# Designing a minibinder against a Vulcanisaeta PhoU domain protein

Our target is a PhoU domain-containing protein from Vulcanisaeta.

Target sequence: MCCKLSELSIVESIIDLGLNSADILREAAMAFINGDVEDAMEVLDRRVTMRSKSLEVIKSIYGSSLHVDVGGRLMMIVESIRRISEYSYDIAEITLDTYG

Starting binder, 77 residues: MNEESEEEEEEEEEAASELKRALKRQRDEVKDIIEQIQKSPGKSSKSYDRVRKILKKAKDQPVDISSLMQEFVSADL

Here is the predicted structure of the unmutated complex.
Amino acid sequence: MCCKLSELSIVESIIDLGLNSADILREAAMAFINGDVEDAMEVLDRRVTMRSKSLEVIKSIYGSSLHVDVGGRLMMIVESIRRISEYSYDIAEITLDTYG
Amino acid sequence: MNEESEEEEEEEEEAASELKRALKRQRDEVKDIIEQIQKSPGKSSKSYDRVRKILKKAKDQPVDISSLMQEFVSADL
């Protein structure tokens, strides 16, 4: 289908990152609420996959023919998403410290 | 002004709108999580305070999303 700009694939990738970061955050928060050390460990295990997906999106932005201003704005959105995943890992670590 | 690229501008506006909706859903999700923690009988323990502070930072992350999206949509540059 085709709403096709080269940017559309990048935007879809960013949307996927955002949904993943929200899922990771919810899982981290619920692990903390439930005292579930195993779920907290699972959250931390997702760090590798999330970093890999984020790097692929960043490479896609740099490899695109986007104007530098547009690419920079997309990078800021990706950075905001990454911060949410980092907060999730912090919560998971607090869960391990509290209940582990 | 560039009528020949009107189709591309519409696709860019639709994509930006989709991204804006996804980021809003993420923000609403964080807000829901914060409410769930506040309802927990988890009390005011030190660990709960640390988690509440982190979630508040997460809630505030997309604070400039609207302006970023507006600039993305209006990128005449």

Every structure and outcome you will meet here was predicted by a model, and none was measured.

## E11->D

We began with E11->D, shortening an acidic residue in the binder's first helix that had no steady contact with the target. Against the parent sequence, this change likely tied on binding. The aspartate found no partner either, so presumably little was at stake, and the parent stayed.

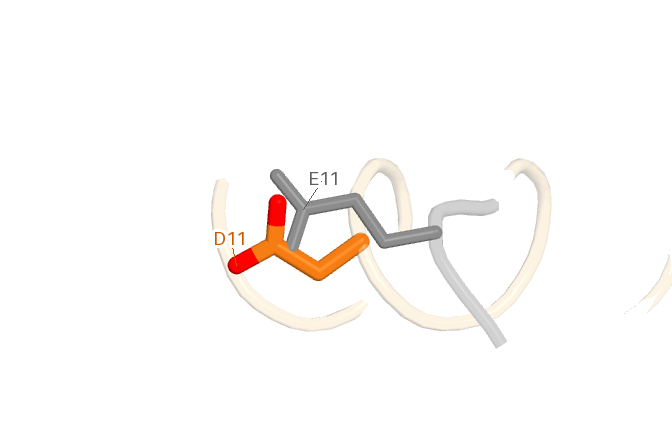
E11->D, with the old binder overlaid on the new pose and no target residue near enough to draw; in close-ups, old side chains are gray, new ones orange and target residues blue. Here and below, any dashes link polar atoms that lie close in one sampled model; the text goes by what most predictions agree on, which may be fewer bonds.

## E8->I and M69->I

Next came E8->I and M69->I together. Binder E8 had grazed target L5, and binder M69 had grazed target I77. Carrying both changes, the binder was predicted to bind about as well as its parent. Neither isoleucine made a lasting contact, which suggests the old ones mattered little. Neither change was kept.

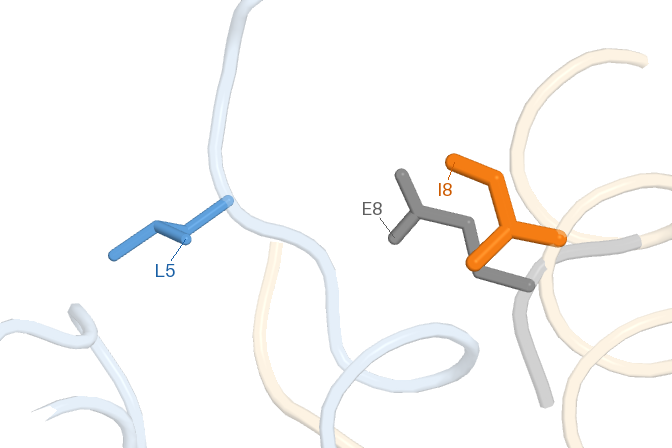
E8->I, shown with target L5.

## E11->R and Q36->R

This design paired E11->R with Q36->R in the first helix. E11 had no regular partner, while Q36 just brushed target M30. The binder's modelled grip stayed much as it was. R11 lay against target L8 and R36 against target M30, but these added contacts apparently counted for little, and the parent stood.

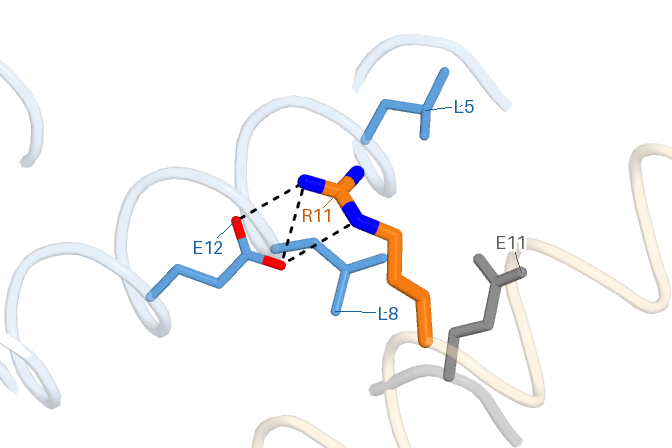
E11->R beside target L5, L8 and E12, with the old binder overlaid on the new pose.

## I33->E

Now consider I33->E. This first-helix isoleucine had rested on target L25, R26 and A29. The predicted consequence was weakened binding, and the change was dropped. No reliable pose emerged, so I cannot tell you what the glutamate touched. Target R26 might look like an inviting partner, but putting a charge against leucine and alanine probably cost more than it offered.

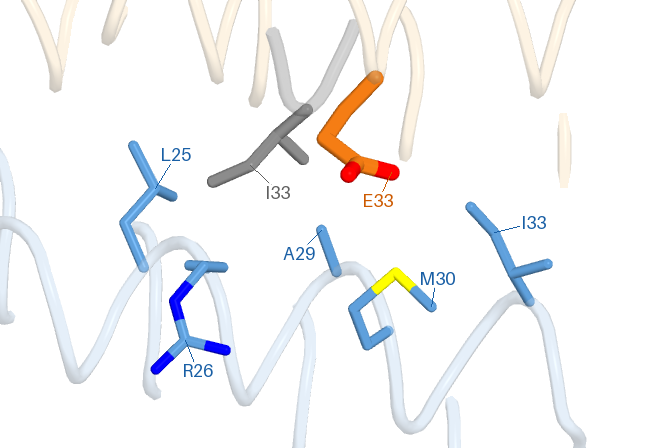
I33->E, shown with target L25, R26, A29, M30 and I33.

## A75->I

A75->I enlarged a residue in the loop at the binder's C-terminal end, where alanine had lightly touched target V70. The predicted outcome was a gain of affinity, and this became the parent sequence. Yet the isoleucine had no steady target contact, and binder F72 lost its hold on target V70. The contacts do not explain this gain.

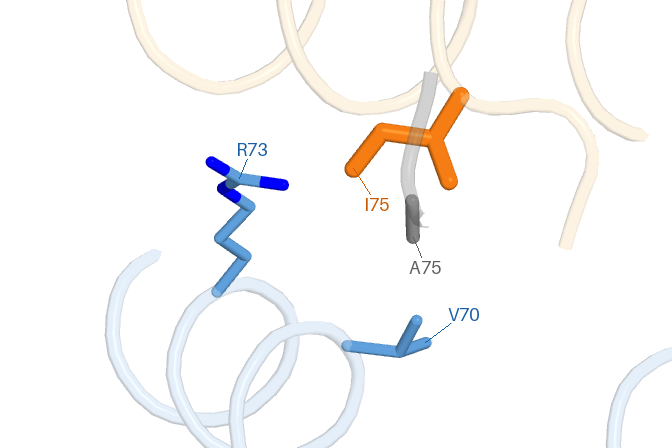
A75->I, shown with target V70 and R73.

## V51->L

In the second helix, V51->L lengthened a side chain nestled among target F32, I91 and I94. Against the parent sequence, it likely lost on binding, and valine stayed. The complex could not be modelled with confidence. My inference is that the site is snug: leucine is hydrophobic too, but its extra carbon and different branching may not fit.

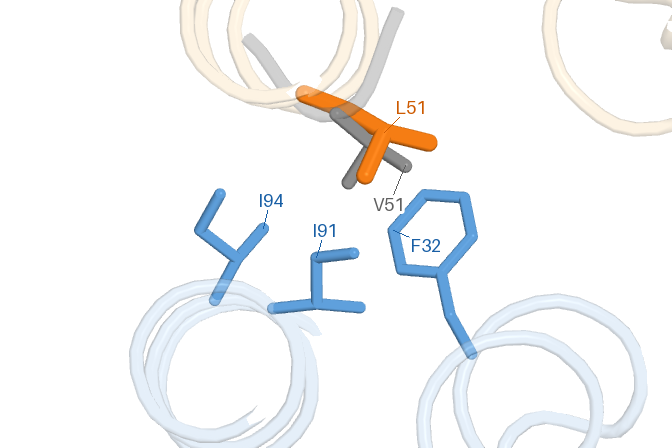
V51->L, shown with target F32, I91 and I94.

## Q61->E and P62->A

Then came neighbors in the second helix, Q61->E and P62->A. Q61 had leaned on target R83 and I84, while P62 had no consistent contact. Carrying the pair, the binder showed improved predicted binding, and both changes went forward.

E61 formed a salt bridge with target R83 and a hydrogen bond with S80, while still lying on I84, which A62 also grazed. Binder I65 picked up target I81 and binder F72 regained V70, though some contacts elsewhere faded. The charge pair may have helped, and so may removing proline, which disrupts a helix's backbone hydrogen bonding. We cannot divide the credit.

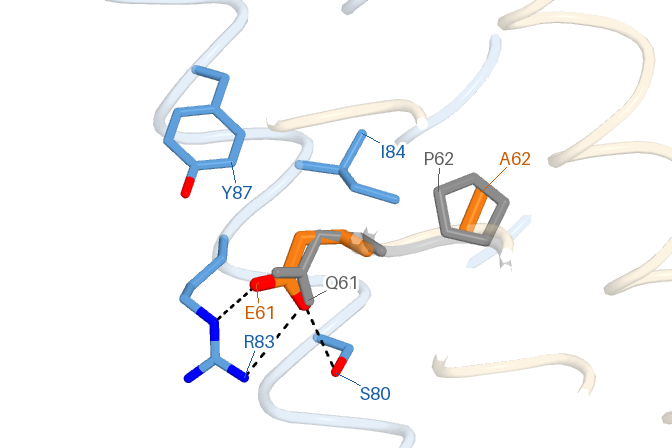
Q61->E and P62->A, shown with target S80, R83, I84 and Y87.

## E11->N and A58->G

Here E11->N accompanied A58->G. E11 had skimmed target L8, and A58, in the second helix, had sat just within reach of target L25, I84 and Y87. The predicted grip loosened, so both changes were discarded.

N11 had no steady partner, and G58 no longer reached L25. Binder D32 lost a salt bridge to target R26, and binder I54 left target D90. Since position 11 had tolerated other residues, I suspect the glycine, which removes a methyl group and tends to destabilize helices, but it was not tested alone.

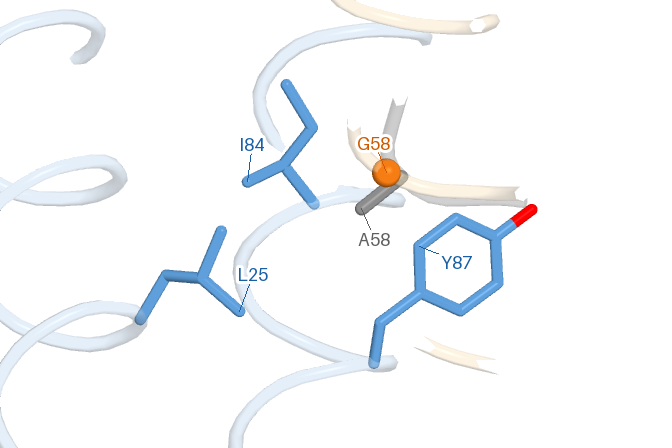
A58->G, shown with target L25, I84 and Y87.

## Y48->W

Y48->W put a larger ring on the second helix, where tyrosine had lain against target F32. The computed consequence was roughly preserved binding. Tryptophan kept F32 and also reached target I33. However, binder E29 came near the like-charged target D23, binder Q26 lost its hydrogen bond to the backbone of target G18, and the D32 bridge to target R26 disappeared. Gains and losses may have cancelled, and tyrosine stayed.

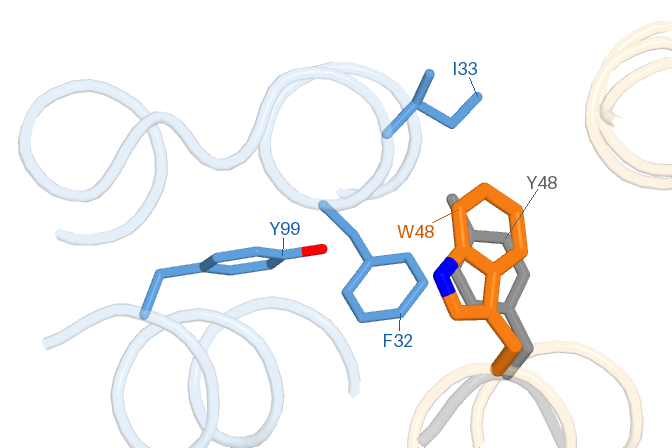
Y48->W, shown with target F32, I33 and Y99.

## E29->M and E61->V

E29->M and E61->V replaced two acids with hydrophobic residues. Binder E29 had formed a salt bridge with target R26. Binder E61 had bridged to target R83, hydrogen-bonded to S80 and touched I84. The predicted outcome was higher affinity, giving us a new parent sequence.

M29 settled on target A22, and V61 on target S80 and I84. Both salt bridges went, along with the one from binder D32. Exposed charge pairs compete with water, so covering nonpolar surface may have been worth more. We cannot say which change mattered most, but the bridge at 61 was evidently dispensable here.

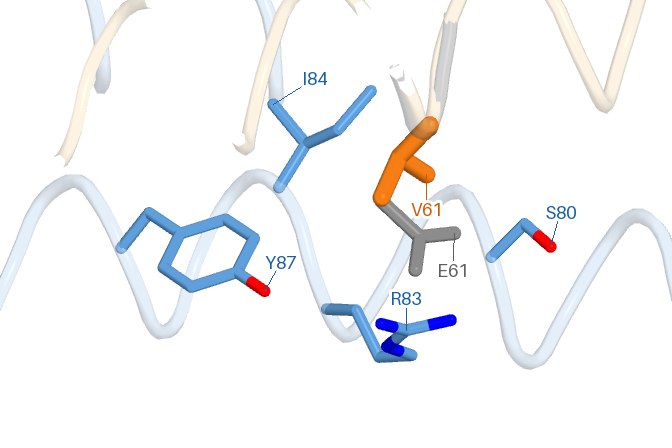
E61->V, shown with target S80, R83, I84 and Y87.

## E11->R

We then saw E11->R on its own, in a parent where E11 now formed a salt bridge with target K4. Against that parent, the change likely tied on binding and was not kept. Arginine lost the bridge and only grazed target L8, while binder E12 was no longer close to the like-charged target E7. Position 11 again seemed largely indifferent to charge.

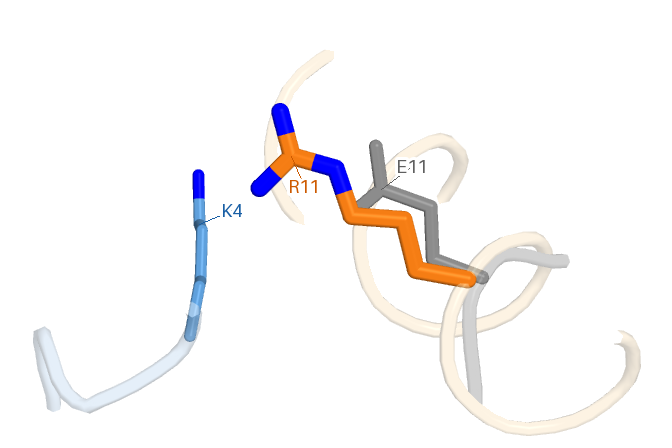
E11->R, shown with target K4.

## I37->V

I37->V trimmed one carbon from a first-helix residue that rested on target I33. Carrying it, the binder was predicted to bind better, and the change was adopted. Valine kept that contact, while binder S40 came onto the same target isoleucine and binder A58 onto target Y87. Perhaps the smaller side chain let the helices sit closer.

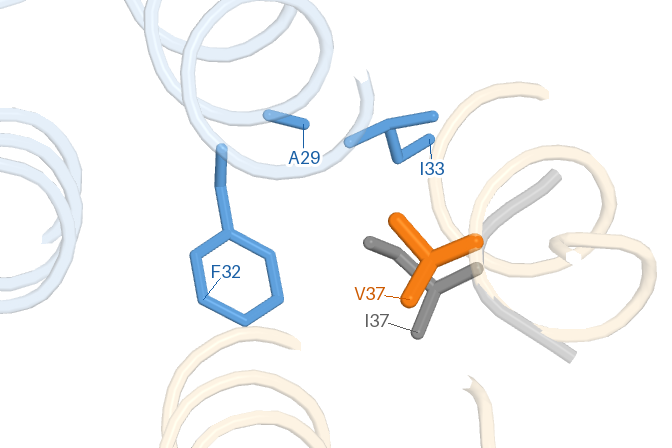
I37->V, shown with target A29, F32 and I33.

## I33->L and S40->A

The next design combined I33->L with S40->A. Binder I33 had pressed on target L25 and R26, and S40, in the loop between the helices, on target I33. The modelled grip loosened sharply, and the parent stayed.

Both new residues kept the old partners. Binder E71 gained a salt bridge to target R73, while binder A58 slipped off Y87. That hardly explains so large a loss. Isoleucine's shape or serine's hydroxyl may matter, but this design cannot separate them.

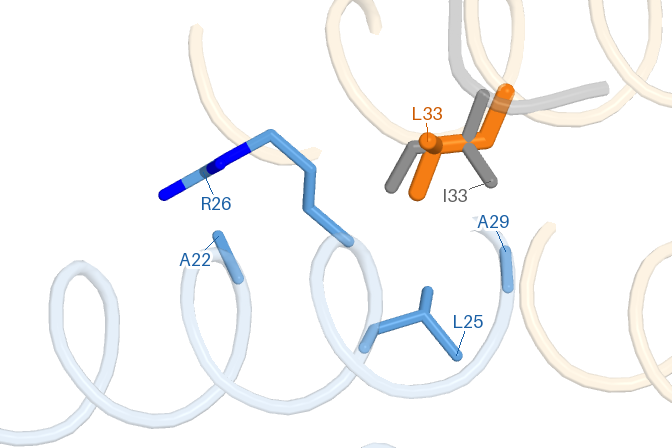
I33->L, shown with target A22, L25, R26 and A29.

## A22->K

A22->K placed a long, charged side chain in the first helix, where alanine had sat against target I15. The predicted consequence was weaker binding, so alanine stayed.

Lysine made salt bridges with target E12 and D16 and lay along target I15 and L19. But its neighbors shifted: binder L19 traded target I14 for E12, and binder Q26 lost its hydrogen bonds to target S21 and the G18 backbone. The bulkier residue probably pushed the helix out of its seat.

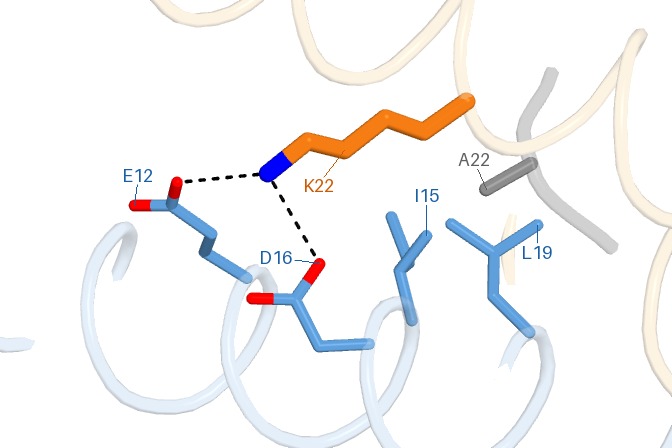
A22->K, shown with target E12, I15, D16 and L19.

## S40->L

S40->L changed only the loop serine that touched target I33. The predicted outcome was a large loss of affinity, and serine was retained. Leucine touched the same residue, so the contacts offer no explanation. Notice, though, that both designs lacking this serine fared far worse, whether the replacement was small or large. Bulk alone would not account for both; serine may help shape the loop.

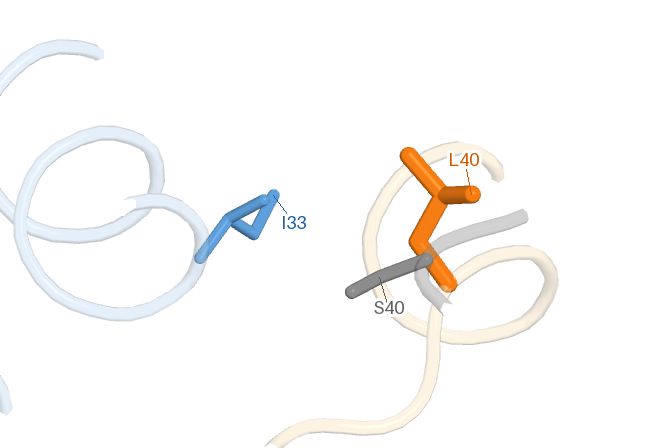
S40->L, shown with target I33.

## E8->L and F72->V

E8->L and F72->V altered opposite ends of the binder. E8 had no steady contact, while F72, in the second helix, had lain on target V70 and R73. Against the parent sequence, the pair likely won on binding, and both were kept.

L8 found no regular partner, and V72 kept only R73. However, binder I75 now rested on target D69 and V70, and binder E71 bridged to R73. Binder Q26 lost its hydrogen bond to target G18, and binder A58 left Y87. Removing the ring may have let the binder's tail settle, though a contribution from L8 cannot be excluded.

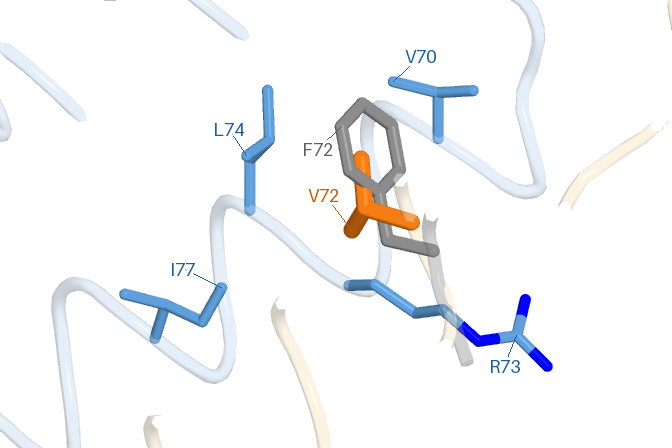
F72->V, shown with target V70, R73, L74 and I77.

## What the predictions favor

That design was the best overall, with a confidently modelled interface and far better predicted binding than the start. It carried E8->L, E29->M, I37->V, Q61->V, P62->A, F72->V and A75->I.

Final sequence: MNEESEELEEEEEEAASELKRALKRQRDMVKDIIEQVQKSPGKSSKSYDRVRKILKKAKDVAVDISSLMQEVVSIDL

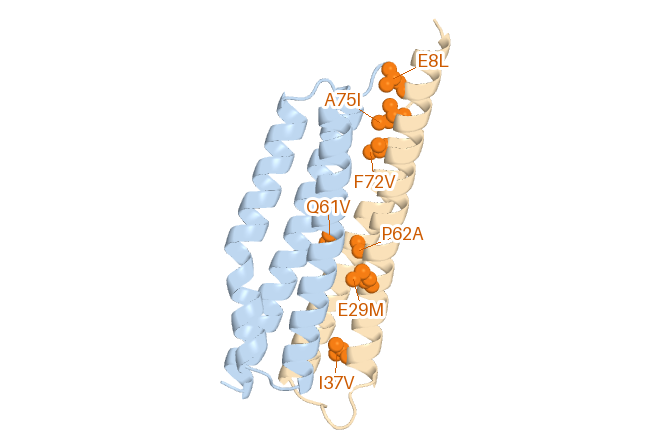
The whole final complex, with the target pale blue, the binder pale orange and side chains that differ from the start as orange spheres.

So what does this target want? The predictions favor two helices presenting closely fitted, mostly hydrophobic side chains. On the binder's first helix, that means L19 and a small A22 against target I15, M29 against target A22, V30 and I33 against target L25, and a compact V37 against target I33. Polar Q26 supplies a hydrogen bond to target S21, and the connecting loop favors serine at 40.

On the second helix, an aromatic residue at 48 covers target F32, V51 fits among F32, I91 and I94, and I54 and L55 cover I91. Binder S47 hydrogen-bonds to target T98. Further along, V61, I65 and L68 follow the target's surface from I84 to M76, and V72 and I75 sit by target R73 and V70. Of these, positions 47, 54, 55, 65 and 68 were never varied, nor were 19, 26 and 30, so their roles rest on modelled contacts alone.

The predictions argue against acid at binder position 33, extra bulk at 22 or 51, replacing serine 40 and, less certainly, glycine at 58 or proline at 62. Above all, they favor fit over added salt bridges: lysine 22 made new ones and lost predicted affinity, while the design with M29 and V61 gave them up and gained it.